# Reading a minibinder's interface with TnpV

The target is the TnpV protein of Lachnospiraceae bacterium oral taxon 500, or possibly one domain of it.

Target sequence: MTYKEESDELIKWYAEENRKISEKMREHPVPGLDHPLEVEVKALHQVWLKKLKELQKNTESNKITIRSLQE

Its binding site spans two helices and the loop between them, mixing charged side chains with aromatic and aliphatic ones. The binder is a helical miniprotein of 92 residues.

Starting binder: NKIKEKEKEYREKRRKMQEKLRDRKTMLLEEFRNSESSPEAFVKLFASNIENLKEMGISAEQIKKAFKEVIEEIKNDGADEDLIKKLEELLQ

Co-folded model of the target and the binder:
Amino acid sequence: MTYKEESDELIKWYAEENRKISEKMREHPVPGLDHPLEVEVKALHQVWLKKLKELQKNTESNKITIRSLQE
Amino acid sequence: NKIKEKEKEYREKRRKMQEKLRDRKTMLLEEFRNSESSPEAFVKLFASNIENLKEMGISAEQIKKAFKEVIEEIKNDGADEDLIKKLEELLQ
């Protein structure tokens, strides 16, 4: 699976998980700006970034190889 | 001192709102810069962030103002015109 395909799958997963959190917020409305589920939104974002950085490490190794072949 | 307590609560609420908007703008820019392979997924993330903020009680006007700034940033980054149009439609 290519970087684009893996990144696309990861983004789709992330978008769906965000939608689920929004649905939970709607099911459990809280007055004001301090919805307890916001911490889950921020945590999900950090998990996504961590997963993406791991994917980029693999692709970075592949990018370095490509640059070497171009010389 | 009731009046001063209300003013303090109002300023705190405004500060929290601006912080949440700033955090979401940062998150969206990171999402854009890392979603180069799927503009459709970014549109969904943009819409999802709008929904999150609405569910937290942030007004559509405040979301629009903040997220127009995101659109300008990604325009400067060279985002496709079709993507820009779709994002602007979400802010209508």
């Amino acid at each position: 699976m290519t970087y684009k395909e893996e990144s696309d799958e990861l983004i789709k997963w992330y978008a769906e998980e965000n939608r689920k959190i929004s649905e939970k917020m709607r099911e459990h409305p809280v007055p004001g700006l301090d919805h307890p589920l916001e911490v889950e939104v921020k945590a999900l974002h950090q998990v996504w970034l961590k997963k993406l950085k791991e994917l980029q490490k693999n692709t970075e190794s592949n990018k370095i190889t490509i640059r070497s072949l171009q010389e | 001192n009731k009046i001063k307590e209300k003013e303090k609560e109002y300023r705190e609420k405004r500060r929290k709102m601006q912080e949440k908007l700033r955090d979401r703008k940062t998150m969206l820019l990171e999402e854009f810069r890392n979603s180069e392979s799927s503009p459709e997924a970014f549109v969904k993330l943009f819409a999802s962030n709008i929904e999150n903020l609405k569910e937290m009680g942030i007004s559509a006007e405040q979301i629009k103002k903040a997220f127009k700034e995101v659109i300008e940033e990604i325009k400067n980054d060279g985002a496709d015109e079709d993507l820009i149009k779709k994002l602007e439609e979400l802010l209508q």

Initially, the binder's first helix runs from the target's loop (Leu33, Asp34) toward target Trp48, while its second lies along target Ile11 to Arg26. Every edit is made in the binder, on the running best. All structures and outcomes here come from computer prediction, and none is a laboratory measurement.

## 1. R24K + I58T

Is the R24K + I58T mutant predicted to be a stronger binder? No, a weaker one.

In the binder's first helix, Arg24 only grazes target Glu38 and Val41, and lysine sits just as loosely by Asn18 and Val41. Binder loop residue Ile58 rests against target Leu33, which the smaller, polar threonine scarcely reaches. Binder Asp23 also loses its salt bridge to target Lys42. Poorer cover for Leu33 may contribute, but the edits are not tested separately.

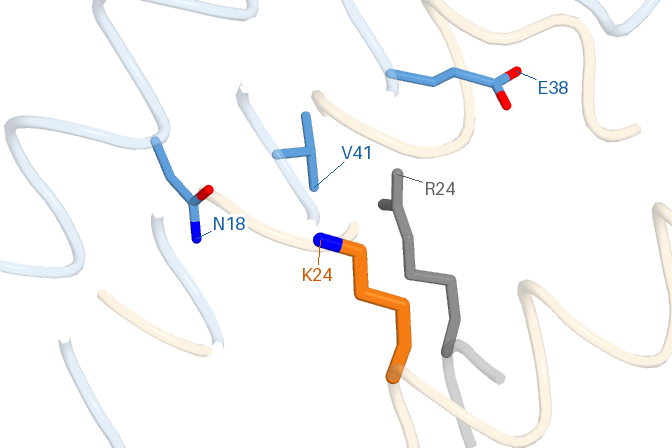
R24K near target Asn18, Glu38 and Val41, with the old side chain gray, the new one orange and target residues blue. In every panel, a dashed line is a polar contact in that particular model; only those that persist from model to model count as bonds in the text.

## 2. N52V

Is the N52V mutant expected to bind the target more tightly than the running best? No, predicted binding is essentially unchanged.

Asn52, in the binder's second helix, hydrogen-bonds to target Ser22. Valine cannot make that bond and instead nestles against target Asn18 and Val41. The new packing may offset the lost polar contact. The starting design remains the running best.

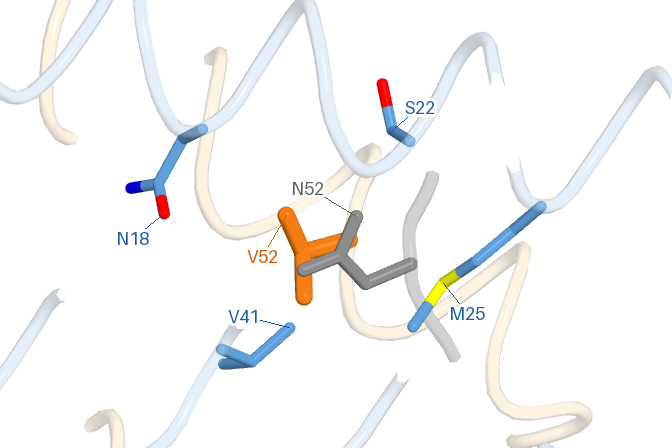
N52V among target Asn18, Ser22, Met25 and Val41.

## 3. S48T + I58Y

Would S48T + I58Y make the binder better? Probably not; it looks worse in the model.

Ser48, in the binder's second helix, only skims the target, whereas threonine meets target Ala15 and hydrogen-bonds to Asn18. Binder Tyr58 lies against target Leu33, as isoleucine does. Elsewhere, binder Lys20 stops packing against Leu33, but other contacts form, and the balance does not clearly explain the decline.

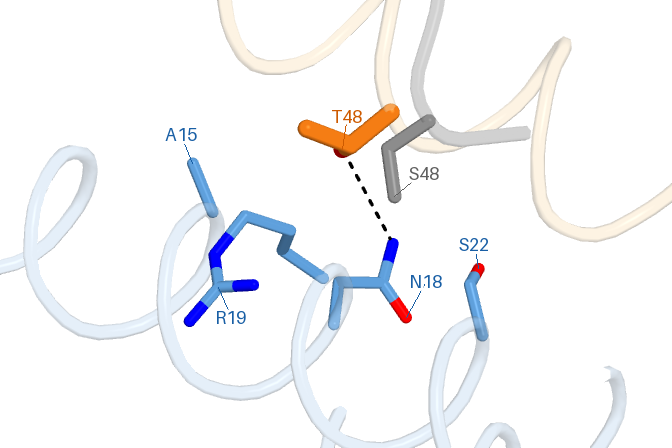
S48T beside target Ala15, Asn18, Arg19 and Ser22.

## 4. K20Q + K44M

Is K20Q + K44M a stronger binder in the prediction? No, it is weaker, and its position on the target becomes uncertain.

Lys20, in the binder's first helix, lies against target Leu33 and Glu38, hydrogen-bonding to the former's backbone and forming a salt bridge with the latter. Neutral glutamine cannot form that bridge. Binder Lys44 merely brushes target Ala15, so position 20 is the likelier cause, though this pair cannot establish it.

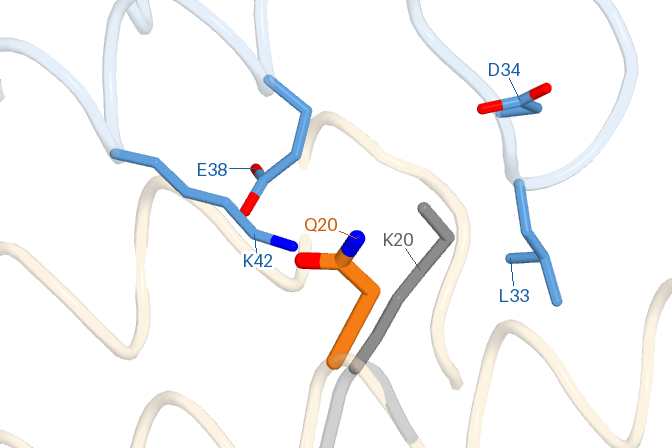
K20Q near target Leu33, Asp34, Glu38 and Lys42.

## 5. E31W

Does the E31W mutant bind more tightly than the running best in the model? No, predicted binding is weaker, with no reliable arrangement of the complex.

Glu31, in the binder's first helix, fits among target Tyr14, His45 and Trp48 and hydrogen-bonds to Tyr14. Another ring might seem suited to these aromatic neighbors, but tryptophan is plausibly too bulky for the space between them.

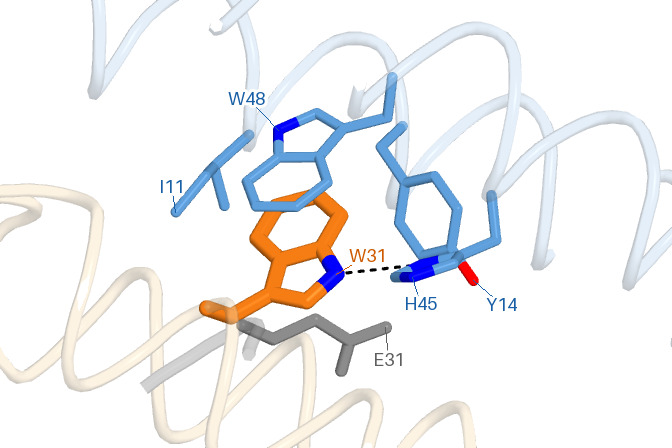
E31W among target Ile11, Tyr14, His45 and Trp48.

## 6. N52W + E55R

Would N52W + E55R improve the binder? Probably not; it looks far worse, and the model cannot place it with confidence.

Both edits fall in the binder's second helix. Asn52 bonds to target Ser22, while Glu55 lies against target Met25 and forms a salt bridge with Arg26. Arginine would set one positive charge against another, and tryptophan may crowd a spot that tolerates valine. Either could be responsible.

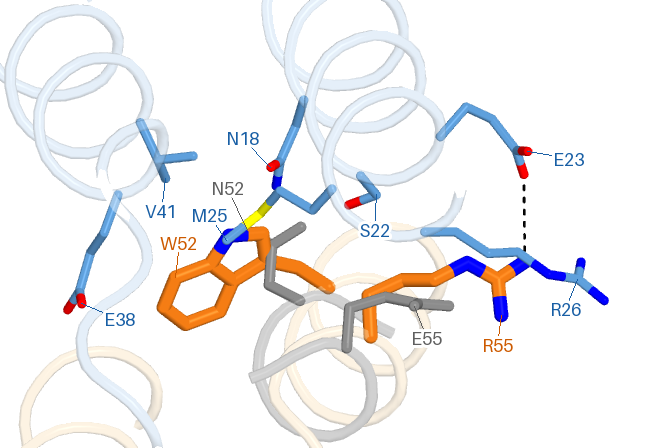
N52W + E55R with target residues including Ser22, Met25, Arg26 and Glu38.

## 7. K20Y

Is the K20Y mutant predicted to be a stronger binder? No, it comes out weaker.

Binder Tyr20 keeps lysine's packing against target Leu33 and Glu38, and even the hydrogen bond to Leu33's backbone. What it gives up is the salt bridge to Glu38. Binder Arg24 pairs with that glutamate instead, apparently without making up the loss. This single edit suggests that positive charge matters at position 20 itself.

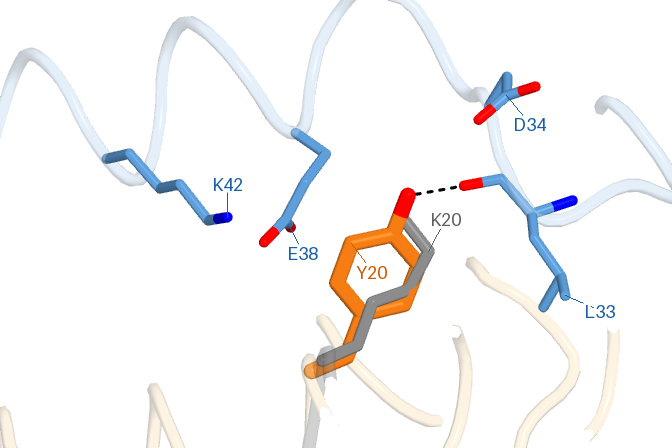
K20Y beside target Leu33, Asp34, Glu38 and Lys42.

## 8. E30L

Is the E30L mutant expected to hold the target more tightly than the running best? No, modelled binding is weaker.

Glu30, in the binder's first helix, hydrogen-bonds to target His45. Leucine has no polar group to offer and leans on target Trp48 instead. Neighboring binder Glu31 shifts away from target Tyr14. The hydrophobic contact seems a poor substitute for the bond to histidine.

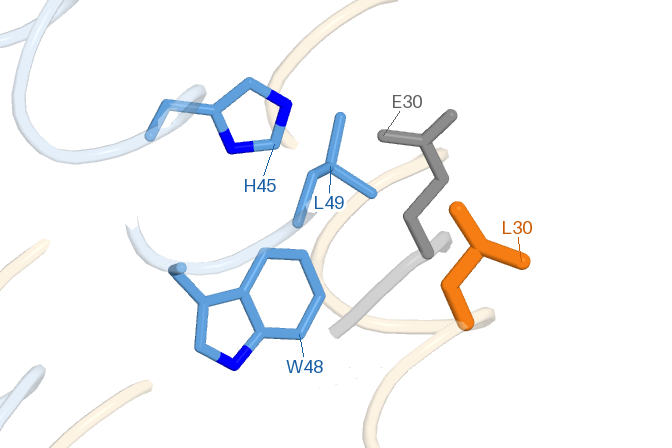
E30L near target His45, Trp48 and Leu49.

## 9. S35P + K44L

Would S35P + K44L make the binder better? Probably not; it looks far worse, with no dependable placement on the target.

Ser35, in the loop joining the binder's first two helices, touches target Ile11. Proline restricts the backbone and could distort this turn. In the binder's second helix, leucine removes the charge of Lys44, which hardly reaches target Ala15. The two effects cannot be separated.

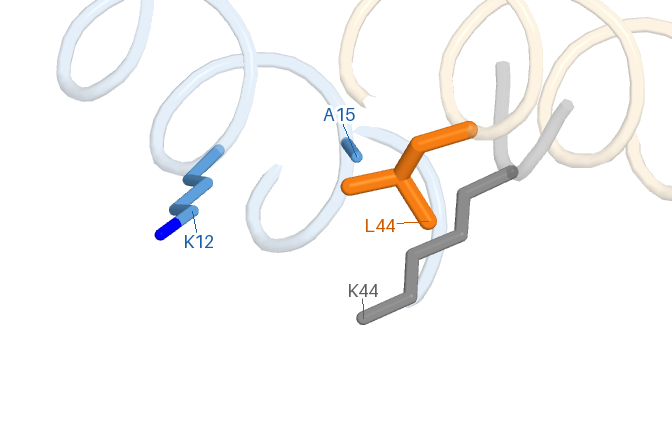
K44L near target Lys12 and Ala15.

## 10. A41Q + M56Y

Is A41Q + M56Y a stronger binder by prediction? No, it is weaker, and how it docks is unclear.

In the binder's second helix, little Ala41 sits against target Ile11, and flexible Met56 fits against target Met25 and Glu38. Both replacements add bulk and polarity where the surfaces already meet. Crowding at either position is a reasonable guess.

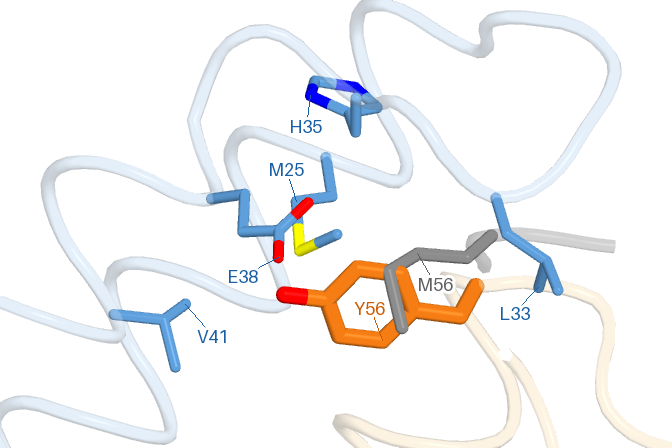
M56Y among target Met25, Leu33, His35, Glu38 and Val41.

## 11. Q62N

Does the Q62N mutant bind more tightly than the running best in the model? Yes, it is predicted to bind more tightly and becomes the running best.

Position 62 is in the binder's third helix, where neither glutamine nor asparagine makes lasting contact with the target. Elsewhere, binder Ser48 gains hydrogen bonds to target Asn18 and Ser22, while binder Lys13 leaves target Leu33. Any effect is presumably indirect, and the contacts do not show how it arises.

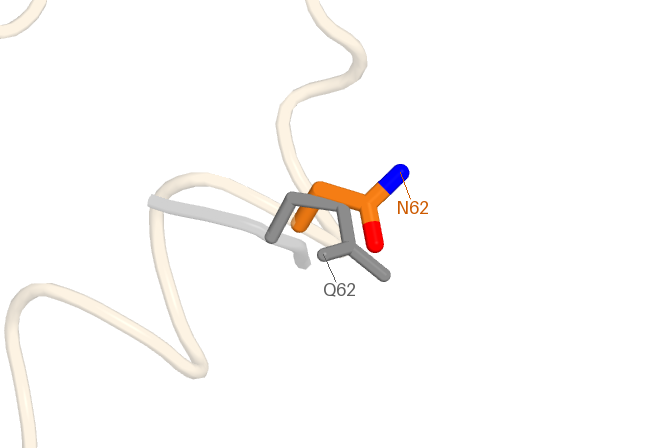
Q62N, with no target residue close enough to be drawn.

## 12. S35G

Would S35G make the binder better? Probably not; it looks far worse, and the predicted docking becomes unreliable.

In the running best, binder Ser35 only grazes target Ile11, so lost contact hardly explains the drop. Glycine frees the backbone, whereas the earlier proline constrains it. Both results fit the idea that this loop needs a particular shape to position the helices on either side.

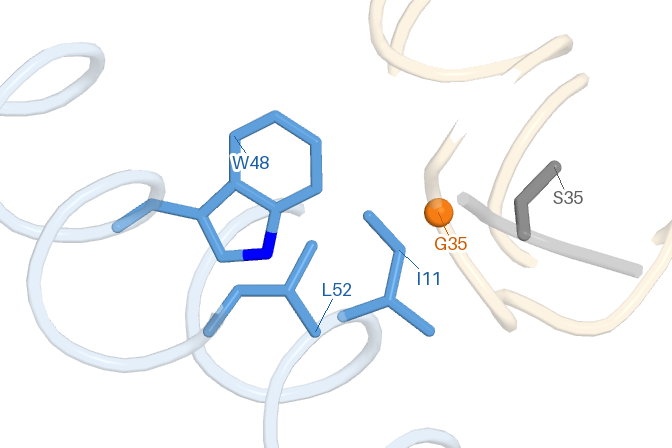
S35G laid onto the earlier design's pose, near target Ile11, Trp48 and Leu52.

## 13. E30P

Is the E30P mutant predicted to be a stronger binder? No, a far weaker one.

Like leucine, proline at binder position 30 forfeits the hydrogen bond to target His45, and it finds no stable contact in exchange. Proline also lacks the backbone amide hydrogen that helps hold a helix together. Disturbing the first helix may explain why this decline is the larger one.

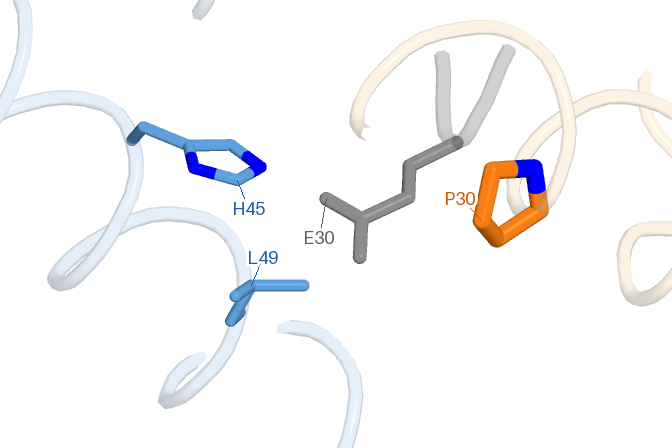
E30P beside target His45 and Leu49.

## 14. K20I + S38G

Is K20I + S38G expected to bind the target more tightly than the running best? No, computed binding is weaker.

Binder Lys20 now forms salt bridges with target Asp34 and Glu38. Isoleucine loses these and the bond to Leu33's backbone, only just reaching the surface. In the binder's loop, glycine removes Ser38's hydrogen bond to target Asp8. Either loss could matter, although the result agrees with the other replacements of Lys20.

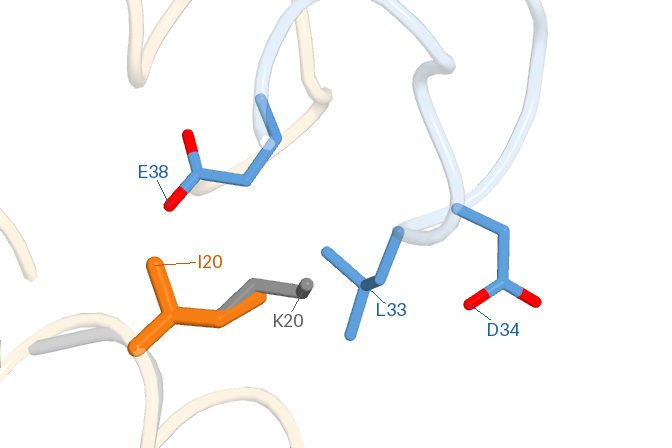
K20I near target Leu33, Asp34 and Glu38.

## 15. E31A + N34E

Would E31A + N34E make the binder better? Probably, yes; it looks far better in the model and becomes the running best.

Both edits lie near the end of the binder's first helix. Ala31 gives up glutamate's contacts with target Tyr14 and His45 but stays against Trp48. Asn34 rests on target Trp48 and Leu52, whereas Glu34 forms a salt bridge with target Lys53 and a backbone hydrogen bond with Gln56. Binder Glu30 also gains contact with target Leu49, and binder Glu36 with target Tyr3.

A small residue at 31 may let the helix settle more comfortably, consistent with tryptophan's poor showing, while Glu34 supplies a complementary charge. Neither edit can take the credit alone.

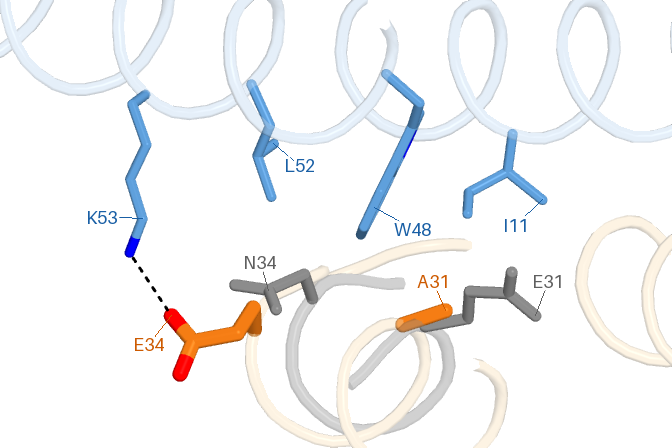
E31A + N34E near target Ile11, Trp48, Leu52 and Lys53, with the old binder laid onto the new pose.

## 16. E19S + N49H

Is the E19S + N49H mutant predicted to be a stronger binder? Yes, stronger, and both edits are kept.

In the binder's second helix, Asn49 hardly reaches target Asn18. Histidine hydrogen-bonds to both Asn18 and target Tyr14, and packs against the tyrosine. Its polar ring seems well suited to this partly aromatic patch. Position 19, in the binder's first helix, makes no consistent contact before or after, so N49H is the likelier contributor, though it is not tested alone.

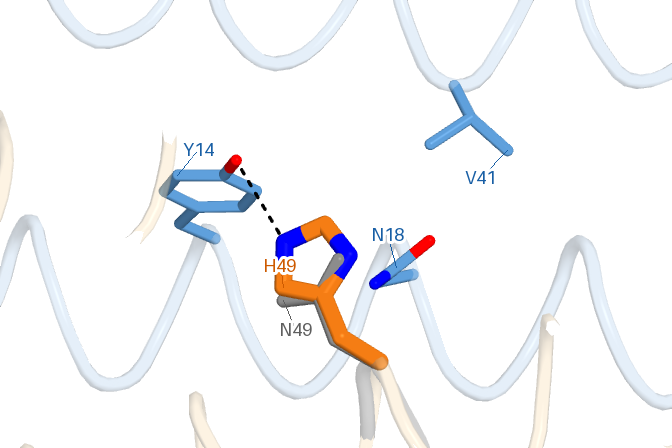
N49H beside target Tyr14, Asn18 and Val41.

## The resulting design

The overall best carries E19S + E31A + N34E + N49H + Q62N. It is predicted to bind far better than the start, with a confidently modelled interface.

Final binder: NKIKEKEKEYREKRRKMQSKLRDRKTMLLEAFRESESSPEAFVKLFASHIENLKEMGISAENIKKAFKEVIEEIKNDGADEDLIKKLEELLQ

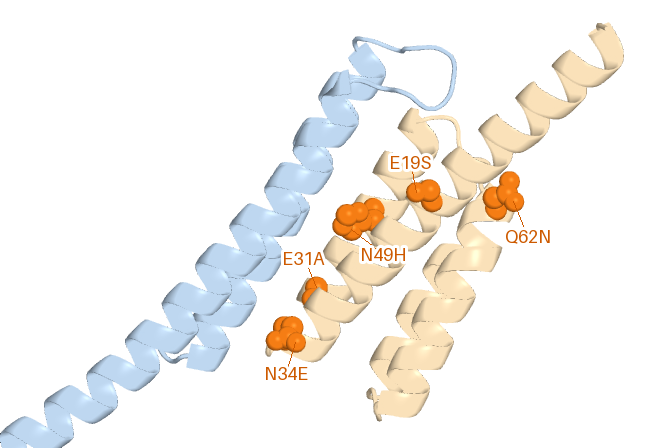
The whole final complex, with the target pale blue, the binder pale orange and side chains that differ from the start as orange spheres.

## What TnpV wants from a binder

Along the binder's first helix, the predictions favor lysine at 20 for target Glu38 and Leu33, and a hydrogen-bonding glutamate at 30 for target His45. They also favor, as a pair, small Ala31 against target Trp48 and acidic Glu34 by target Lys53. Binder Lys16 and Asp23 pair with target Asp34 and Lys42, but are never varied.

Along the second helix, the favored design places compact Ala41 and hydrophobic Leu45 against target Ile11, a polar ring at 49 by target Tyr14 and Asn18, glutamate at 55 by target Arg26, and Met56 against target Met25. Support for these comes from paired edits or contacts alone. Position 52 accepts asparagine or valine.

The predictions disfavor neutral replacements for binder Lys20, leucine or proline at 30, tryptophan at 31 and glycine at 35. Paired edits also argue for caution with proline at 35, extra bulk at 41, 52 or 56, and a positive charge facing target Arg26.